Client: What is the target, and where does the binder sit?

Consultant: It is the transcriptional activator HlyU from a Candidatus Competibacteraceae bacterium, possibly just one domain of it. The site spans strands, an adjoining loop and a helix face. All structures and binding outcomes here are computed, not measured.

Client: The target sequence is: MAIGSLFKKFLGAGASTPPAAETVDYNGYQIQPQPKQQGGQFVTAGIIRKTIGEQLKEQTFIRADTHTSFDDACAHSVRKAQQIIDEQGDRLFEH

The starting design, a 63-residue minibinder, is: SNLNEPPSPEELYRIVRDFVRENGLPPELVEKWFKMLMGFTLKQVRQNLRGLAAEYREDHPQQ

In silico complex, binder last:
Amino acid sequence: MAIGSLFKKFLGAGASTPPAAETVDYNGYQIQPQPKQQGGQFVTAGIIRKTIGEQLKEQTFIRADTHTSFDDACAHSVRKAQQIIDEQGDRLFEH
Amino acid sequence: SNLNEPPSPEELYRIVRDFVRENGLPPELVEKWFKMLMGFTLKQVRQNLRGLAAEYREDHPQQ
Repeated sequence: MAIGSLFKKFLGAGASTPPAAETVDYNGYQIQPQPKQQGGQFVTAGIIRKTIGEQLKEQTFIRADTHTSFDDACAHSVRKAQQIIDEQGDRLFEH
Repeated sequence: SNLNEPPSPEELYRIVRDFVRENGLPPELVEKWFKMLMGFTLKQVRQNLRGLAAEYREDHPQQ
């Protein structure tokens, strides 16, 4: 199983991009946790994406829960994104 | 105004303050949510205020 390293890279072309975890597939959506660092904590946040028709739609979200661990914030961000998807479906991209 | 651009900090503060007041939420949320929403576009601010409020109400069911 020789899988190239290109699947595990995340690389911002811009400076100061916060670190992001690997995307999670959920019900045809792609969730990228992207916790926002504020002081000594990470705030629950991320990006939800889906291709609808031939257009890639994306929507950022942020929620009030904070964590001292980046990994915990990523896991919680995934759970919150799944909740948003379950409640709104494709309407989450309409604003 | 431009939904795809961030509001100024002064405009963001007013948006958050007015939203918190109009929805009967505790005023201490204004500073917290203002800091969290810096950098988002106006569209994202409005959507995430609704999400933050819904989550707050789930966590504090005496509304």

Is the F40A variant a stronger or weaker binder than this start?

Consultant: Weaker, by prediction. The binder's loop residue Phe40 rests against target Ile62, and with alanine the model finds no reliable pose. A methyl group probably covers too little of that hydrophobic side chain.

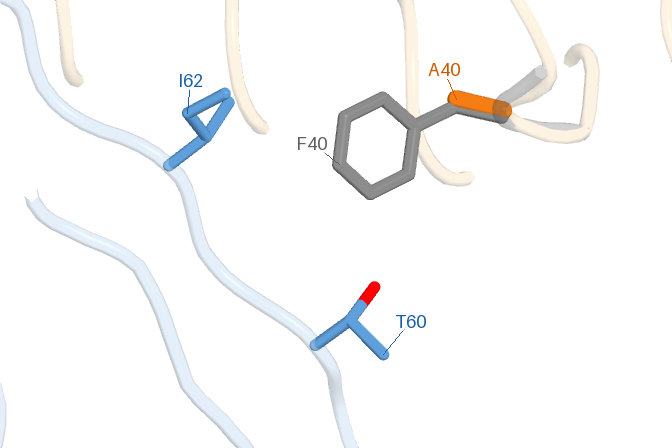
F40A near target Thr60 and Ile62, with the old side chain gray, the new one orange and target residues blue. Only one of the repeated predictions is pictured each time, with dashes for its possible hydrogen bonds; only those that persist from model to model count as bonds in the text.

Client: If K35R were built, would it beat the running best?

Consultant: Probably not; they are predicted to be even. This helix 2 position hydrogen-bonds to target Gln38 through the backbone, which arginine does just as lysine did.

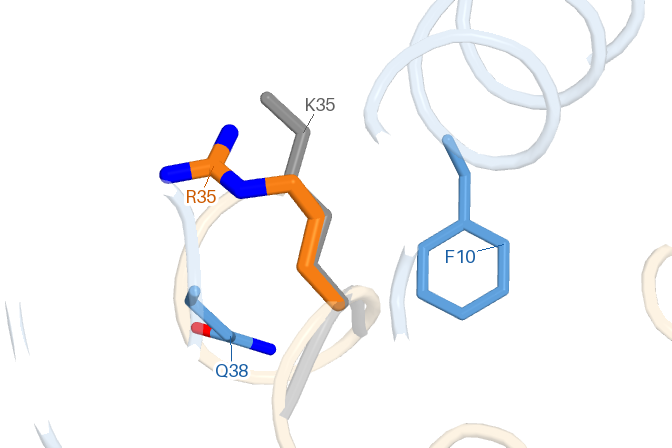
K35R with target Phe10 and Gln38.

Client: How would you describe the impact of G51E on binding?

Consultant: Negative, most likely. Binder Gly51, in helix 3, only grazes target Arg63. Glutamate might seem a natural partner for arginine, but no dependable pose emerges, perhaps because there is little room for a side chain.

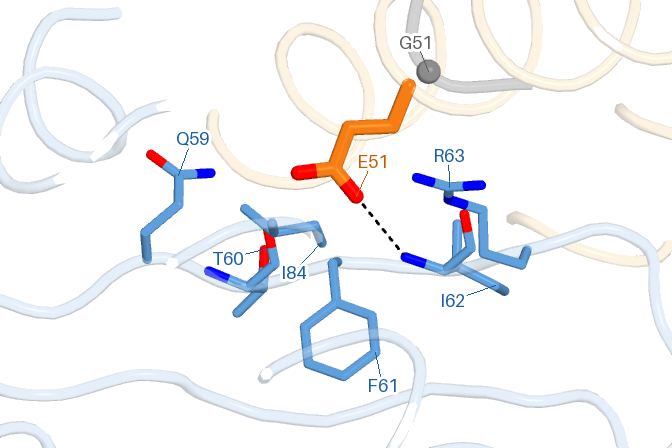
G51E beside target residues Gln59 to Arg63 and Ile84.

Client: Is the M36K version a better binder than the running best?

Consultant: No, it is predicted to be poorer. Binder Met36, in helix 2, lies against target Val43, Ile62, Arg63 and Ala64. Lysine leaves the docking uncertain, plausibly because it puts a charge on a largely hydrophobic patch, beside an arginine.

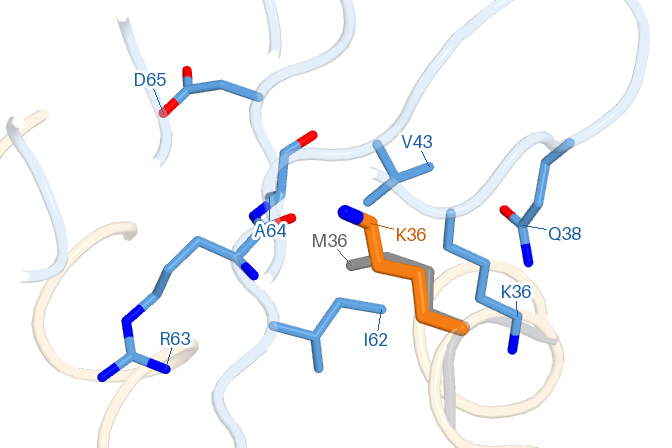
M36K among target Val43, Ile62, Arg63 and Ala64.

Client: How does the L37R substitution alter the interaction?

Consultant: The predicted interaction is diminished. Binder Leu37 only brushes target Lys36 and Ile62, yet arginine yields no trustworthy pose. Those light contacts explain little; the leucine may support the binder's own fold.

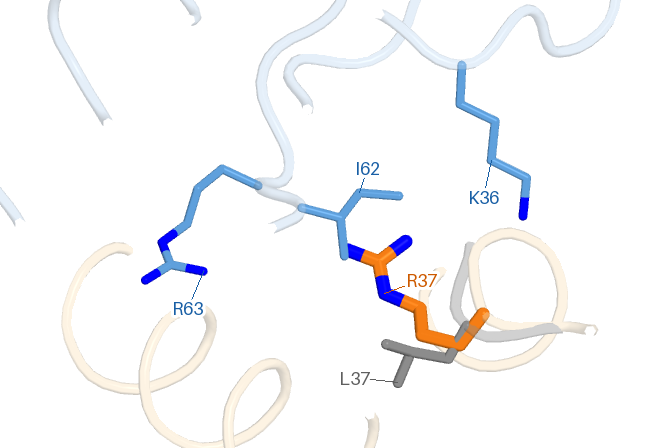
L37R near target Lys36, Ile62 and Arg63.

Client: Suppose someone swapped in Q47K/L52E/E58N. Would that be an upgrade?

Consultant: No, a predicted downgrade, with no settled pose. In helix 3, Gln47 loses its modelled hydrogen bonds to target Gln59 and the Leu92 backbone, Leu52 its packing against target Arg63 and Ala64, and Glu58 its place near target Glu87. No single substitution can be blamed from this variant.

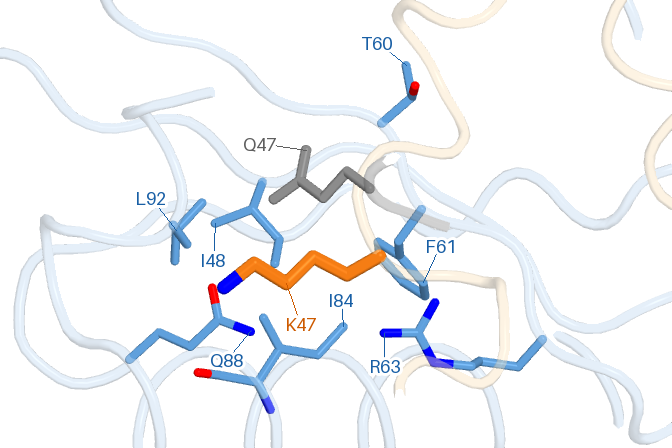
Q47K near target Phe61, Gln88 and Leu92.

Client: Is E58R stronger or weaker than the running best?

Consultant: Stronger, in the predictions, so it becomes the running best. Binder Glu58 faces a like charge in target Glu87, whereas arginine forms a salt bridge with it, despite the nearby target Lys80. Binder Asn48 also gains a hydrogen bond to the target's Thr60 backbone. Relieving the repulsion probably helps.

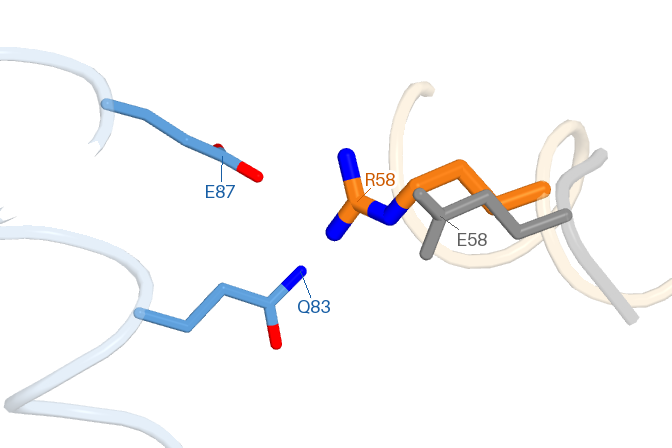
E58R with target Gln83 and Glu87.

Client: Would K32Q/K43A/Q44V, if built, beat the running best?

Consultant: Probably not; it is predicted to fall far short. Binder Lys32 skims target Ala64, Lys43 leans on target His95, and Gln44 hydrogen-bonds to target Thr60. The variant cannot be placed reliably. Valine's side chain cannot make that hydrogen bond, but the three effects are inseparable here.

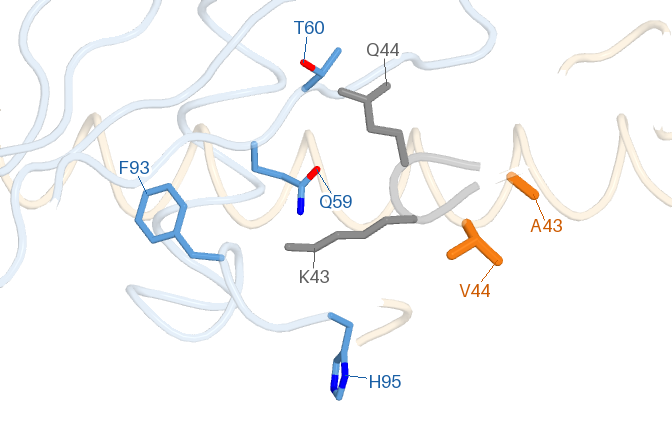
Q44V and K43A near target Gln59, Thr60 and His95.

Client: What impact does Q47E have?

Consultant: A negative one, most likely. Binder Gln47 contacts target Gln59 and hydrogen-bonds to the Leu92 backbone, while glutamate gives up both and lies against target His95. A carboxylate cannot donate a hydrogen bond and is costly to bury, which may explain the shift.

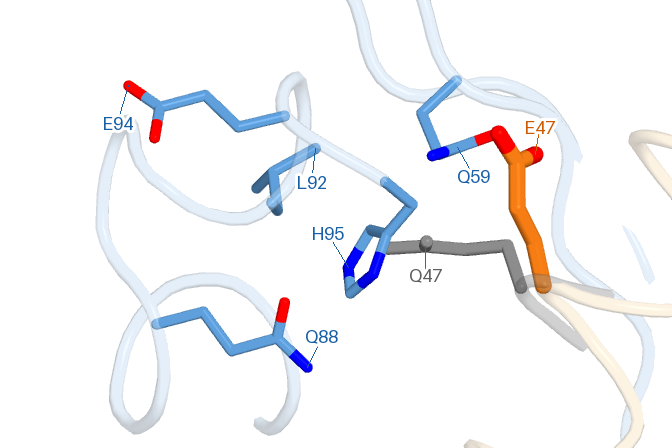
Q47E with target Gln59, Leu92 and His95.

Client: Does E55D make a better binder?

Consultant: No, the two are on par in the predictions. Binder Glu55 packs against target Arg63, hydrogen-bonds to the Ala64 backbone and pairs with Lys80. Aspartate instead forms salt bridges with both Arg63 and Lys80, apparently an even trade. Both acids sit near target Asp65.

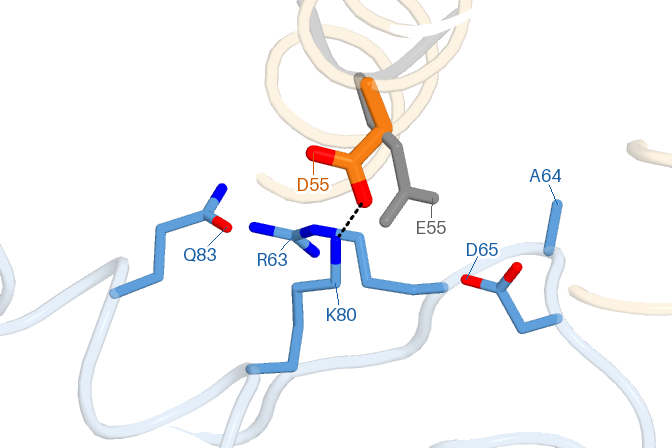
E55D among target Arg63, Ala64, Asp65 and Lys80.

Client: What does L37E do to the interaction?

Consultant: It is greatly diminished in the model, and no convincing pose remains. Since both charges fare badly in place of binder Leu37, I infer a need for a hydrophobic residue, beyond what its faint target contacts suggest.

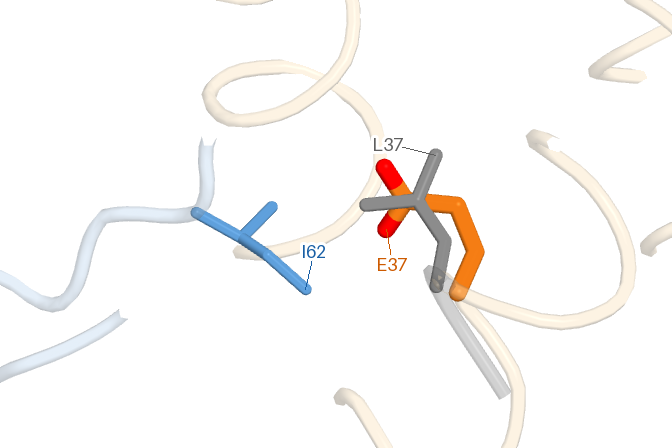
L37E near target Ile62.

Client: Would swapping in N48A be an upgrade?

Consultant: No, a large predicted downgrade. Binder Asn48, in helix 3, hydrogen-bonds to target Arg63 and the backbones of Thr60 and Ile62, and lies against Phe61 and Ile62. Alanine keeps only the Ile62 packing, and binder Met36 loses touch with Arg63. The amide appears to anchor the helix to the target's strand.

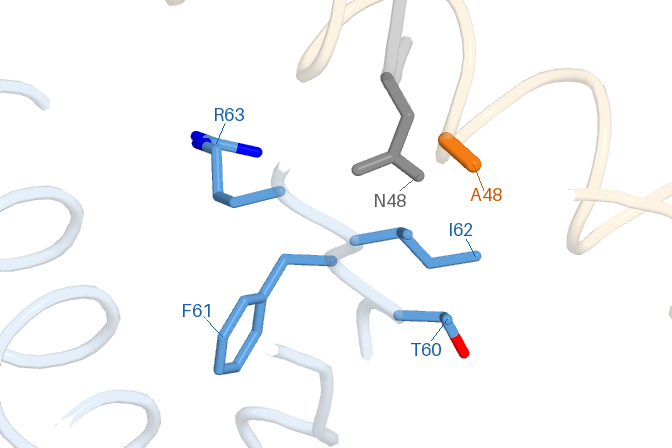
N48A beside target Thr60, Phe61, Ile62 and Arg63.

Client: Is L52E alone stronger or weaker?

Consultant: Much weaker, by prediction. Binder Leu52 covers target Arg63 and Ala64, and glutamate gives no credible pose. This spot seems to want nonpolar contact with the arginine's stem rather than an opposite charge.

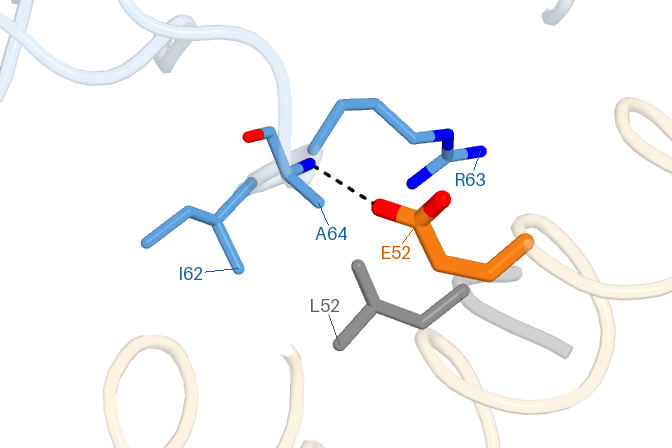
L52E near target Ile62, Arg63 and Ala64.

Client: Assuming K43I/A54R/E55D were built, would it beat the running best?

Consultant: Most likely yes, by a wide predicted margin, and all three are carried forward. Ile43 keeps the lysine's contact with target His95. Arg54 just reaches target Glu87, where alanine had no steady partner, and Asp55 bridges target Arg63 and Lys80. E55D alone was neutral, which points to the other two or the combination, though these modest contact changes hardly explain so large a gain.

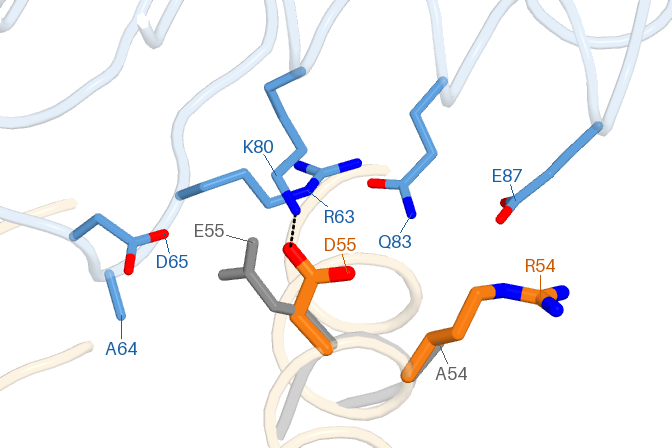
E55D and A54R with target Arg63, Lys80 and Glu87.

Client: How would you describe the impact of K35R/N48L/R54F?

Consultant: Strongly negative, most likely. Leu48 rests on target Thr60, Phe61 and Ile62 but loses the asparagine's hydrogen bonds. Arg35 loses the backbone bonds to target Lys36 and Gln38, and Phe54 lies against target Glu87 without a complementary charge. The N48A result makes position 48 a suspect, though it is not isolated here.

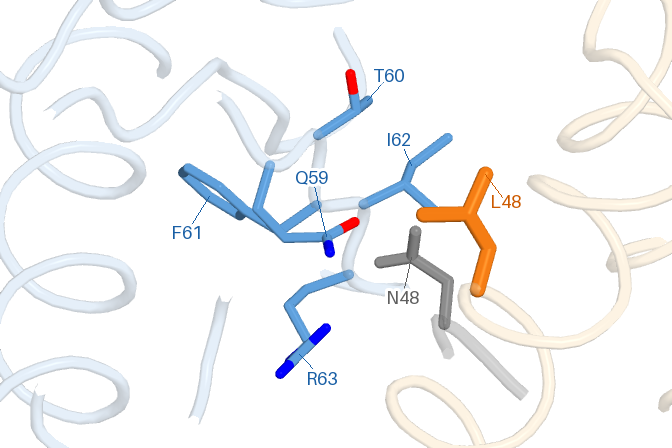
N48L beside target residues Gln59 to Arg63.

Client: Is the Q47F version a better binder?

Consultant: Yes, it is predicted to be far better, and becomes the running best. Binder Gln47 hydrogen-bonds to target Gln59 and, in this background, the Glu94 backbone. Phenylalanine gives those up and nestles against target Gln59, Phe61 and Leu92. Burying that hydrophobic surface seems worth more than the polar bonds.

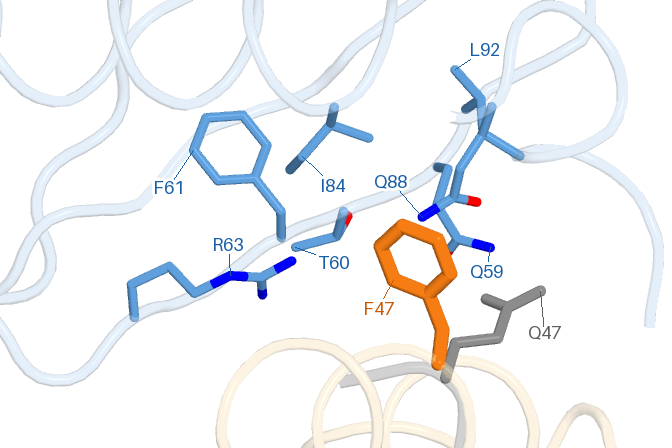
Q47F among target Gln59, Phe61 and Leu92.

Client: How does R58D alter the interaction?

Consultant: The predicted interaction is essentially unaltered, so Arg58 stays. Aspartate has no lasting target contact, losing both the salt bridge to target Glu87 and the repulsion from Lys80. The earlier gain may have come mostly from removing the longer glutamate, or binder Arg54 may now make the bridge dispensable.

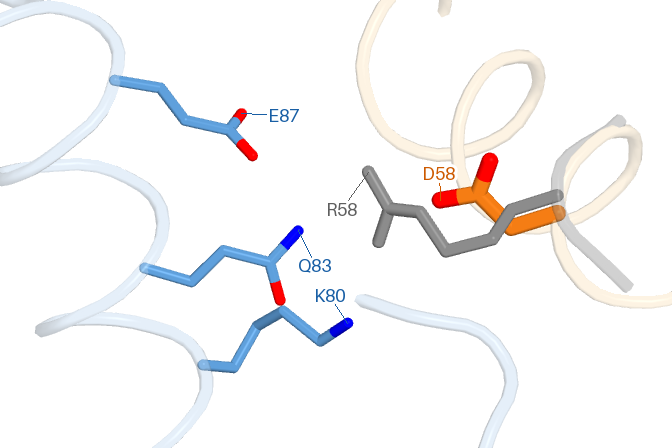
R58D with target Lys80, Gln83 and Glu87.

Client: Would F40T be an upgrade?

Consultant: No, a large downgrade in the predictions. Threonine scarcely reaches target Ile62, which Phe40 covered, and binder Met36 loses its Ile62 contact too. As with alanine, a small side chain seems unable to hold this hydrophobic cluster together.

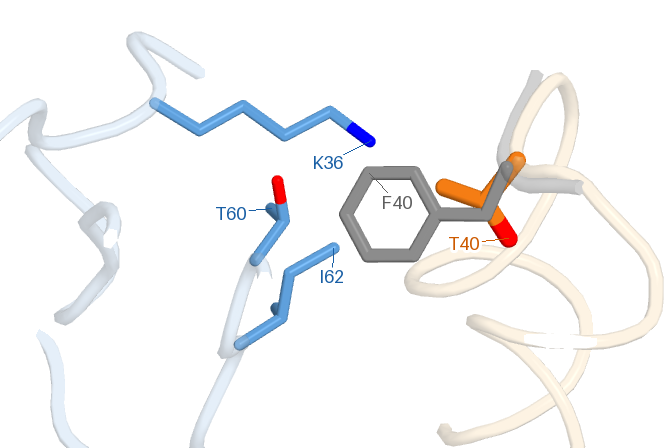
F40T near target Lys36, Thr60 and Ile62.

Client: Which design is best overall?

Consultant: The one carrying K43I/Q47F/A54R/E55D/E58R, predicted to bind far better than the start, with a confidently modelled interface. Its sequence is: SNLNEPPSPEELYRIVRDFVRENGLPPELVEKWFKMLMGFTLIQVRFNLRGLARDYRRDHPQQ

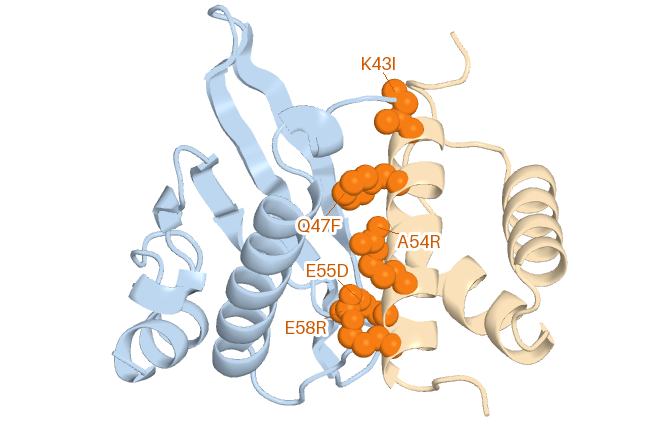
The final complex, with the target pale blue, the binder pale orange and side chains that differ from the start as orange spheres.

Client: What does this target want from a binder?

Consultant: The predictions favor hydrophobic cover for the target's Ile62 to Ala64 stretch from binder Met36, Phe40 and Leu52, and an aromatic ring at binder position 47 against target Phe61 and Leu92. Between them, binder Asn48 supplies hydrogen bonds to the strand backbone and Arg63.

Around that core, the best design has binder Gln44 bonding to target Thr60, Ile43 on target His95, an acid at 55 for target Arg63 and Lys80, and arginines at 54 and 58 pairing with target Glu87. Binder positions 35, 55 and 58 tolerate some change.

The predictions argue against shrinking binder Phe40 or Asn48, placing lysine at 36 or either charge at 37, and putting glutamate at 47, 51, 52 or 58.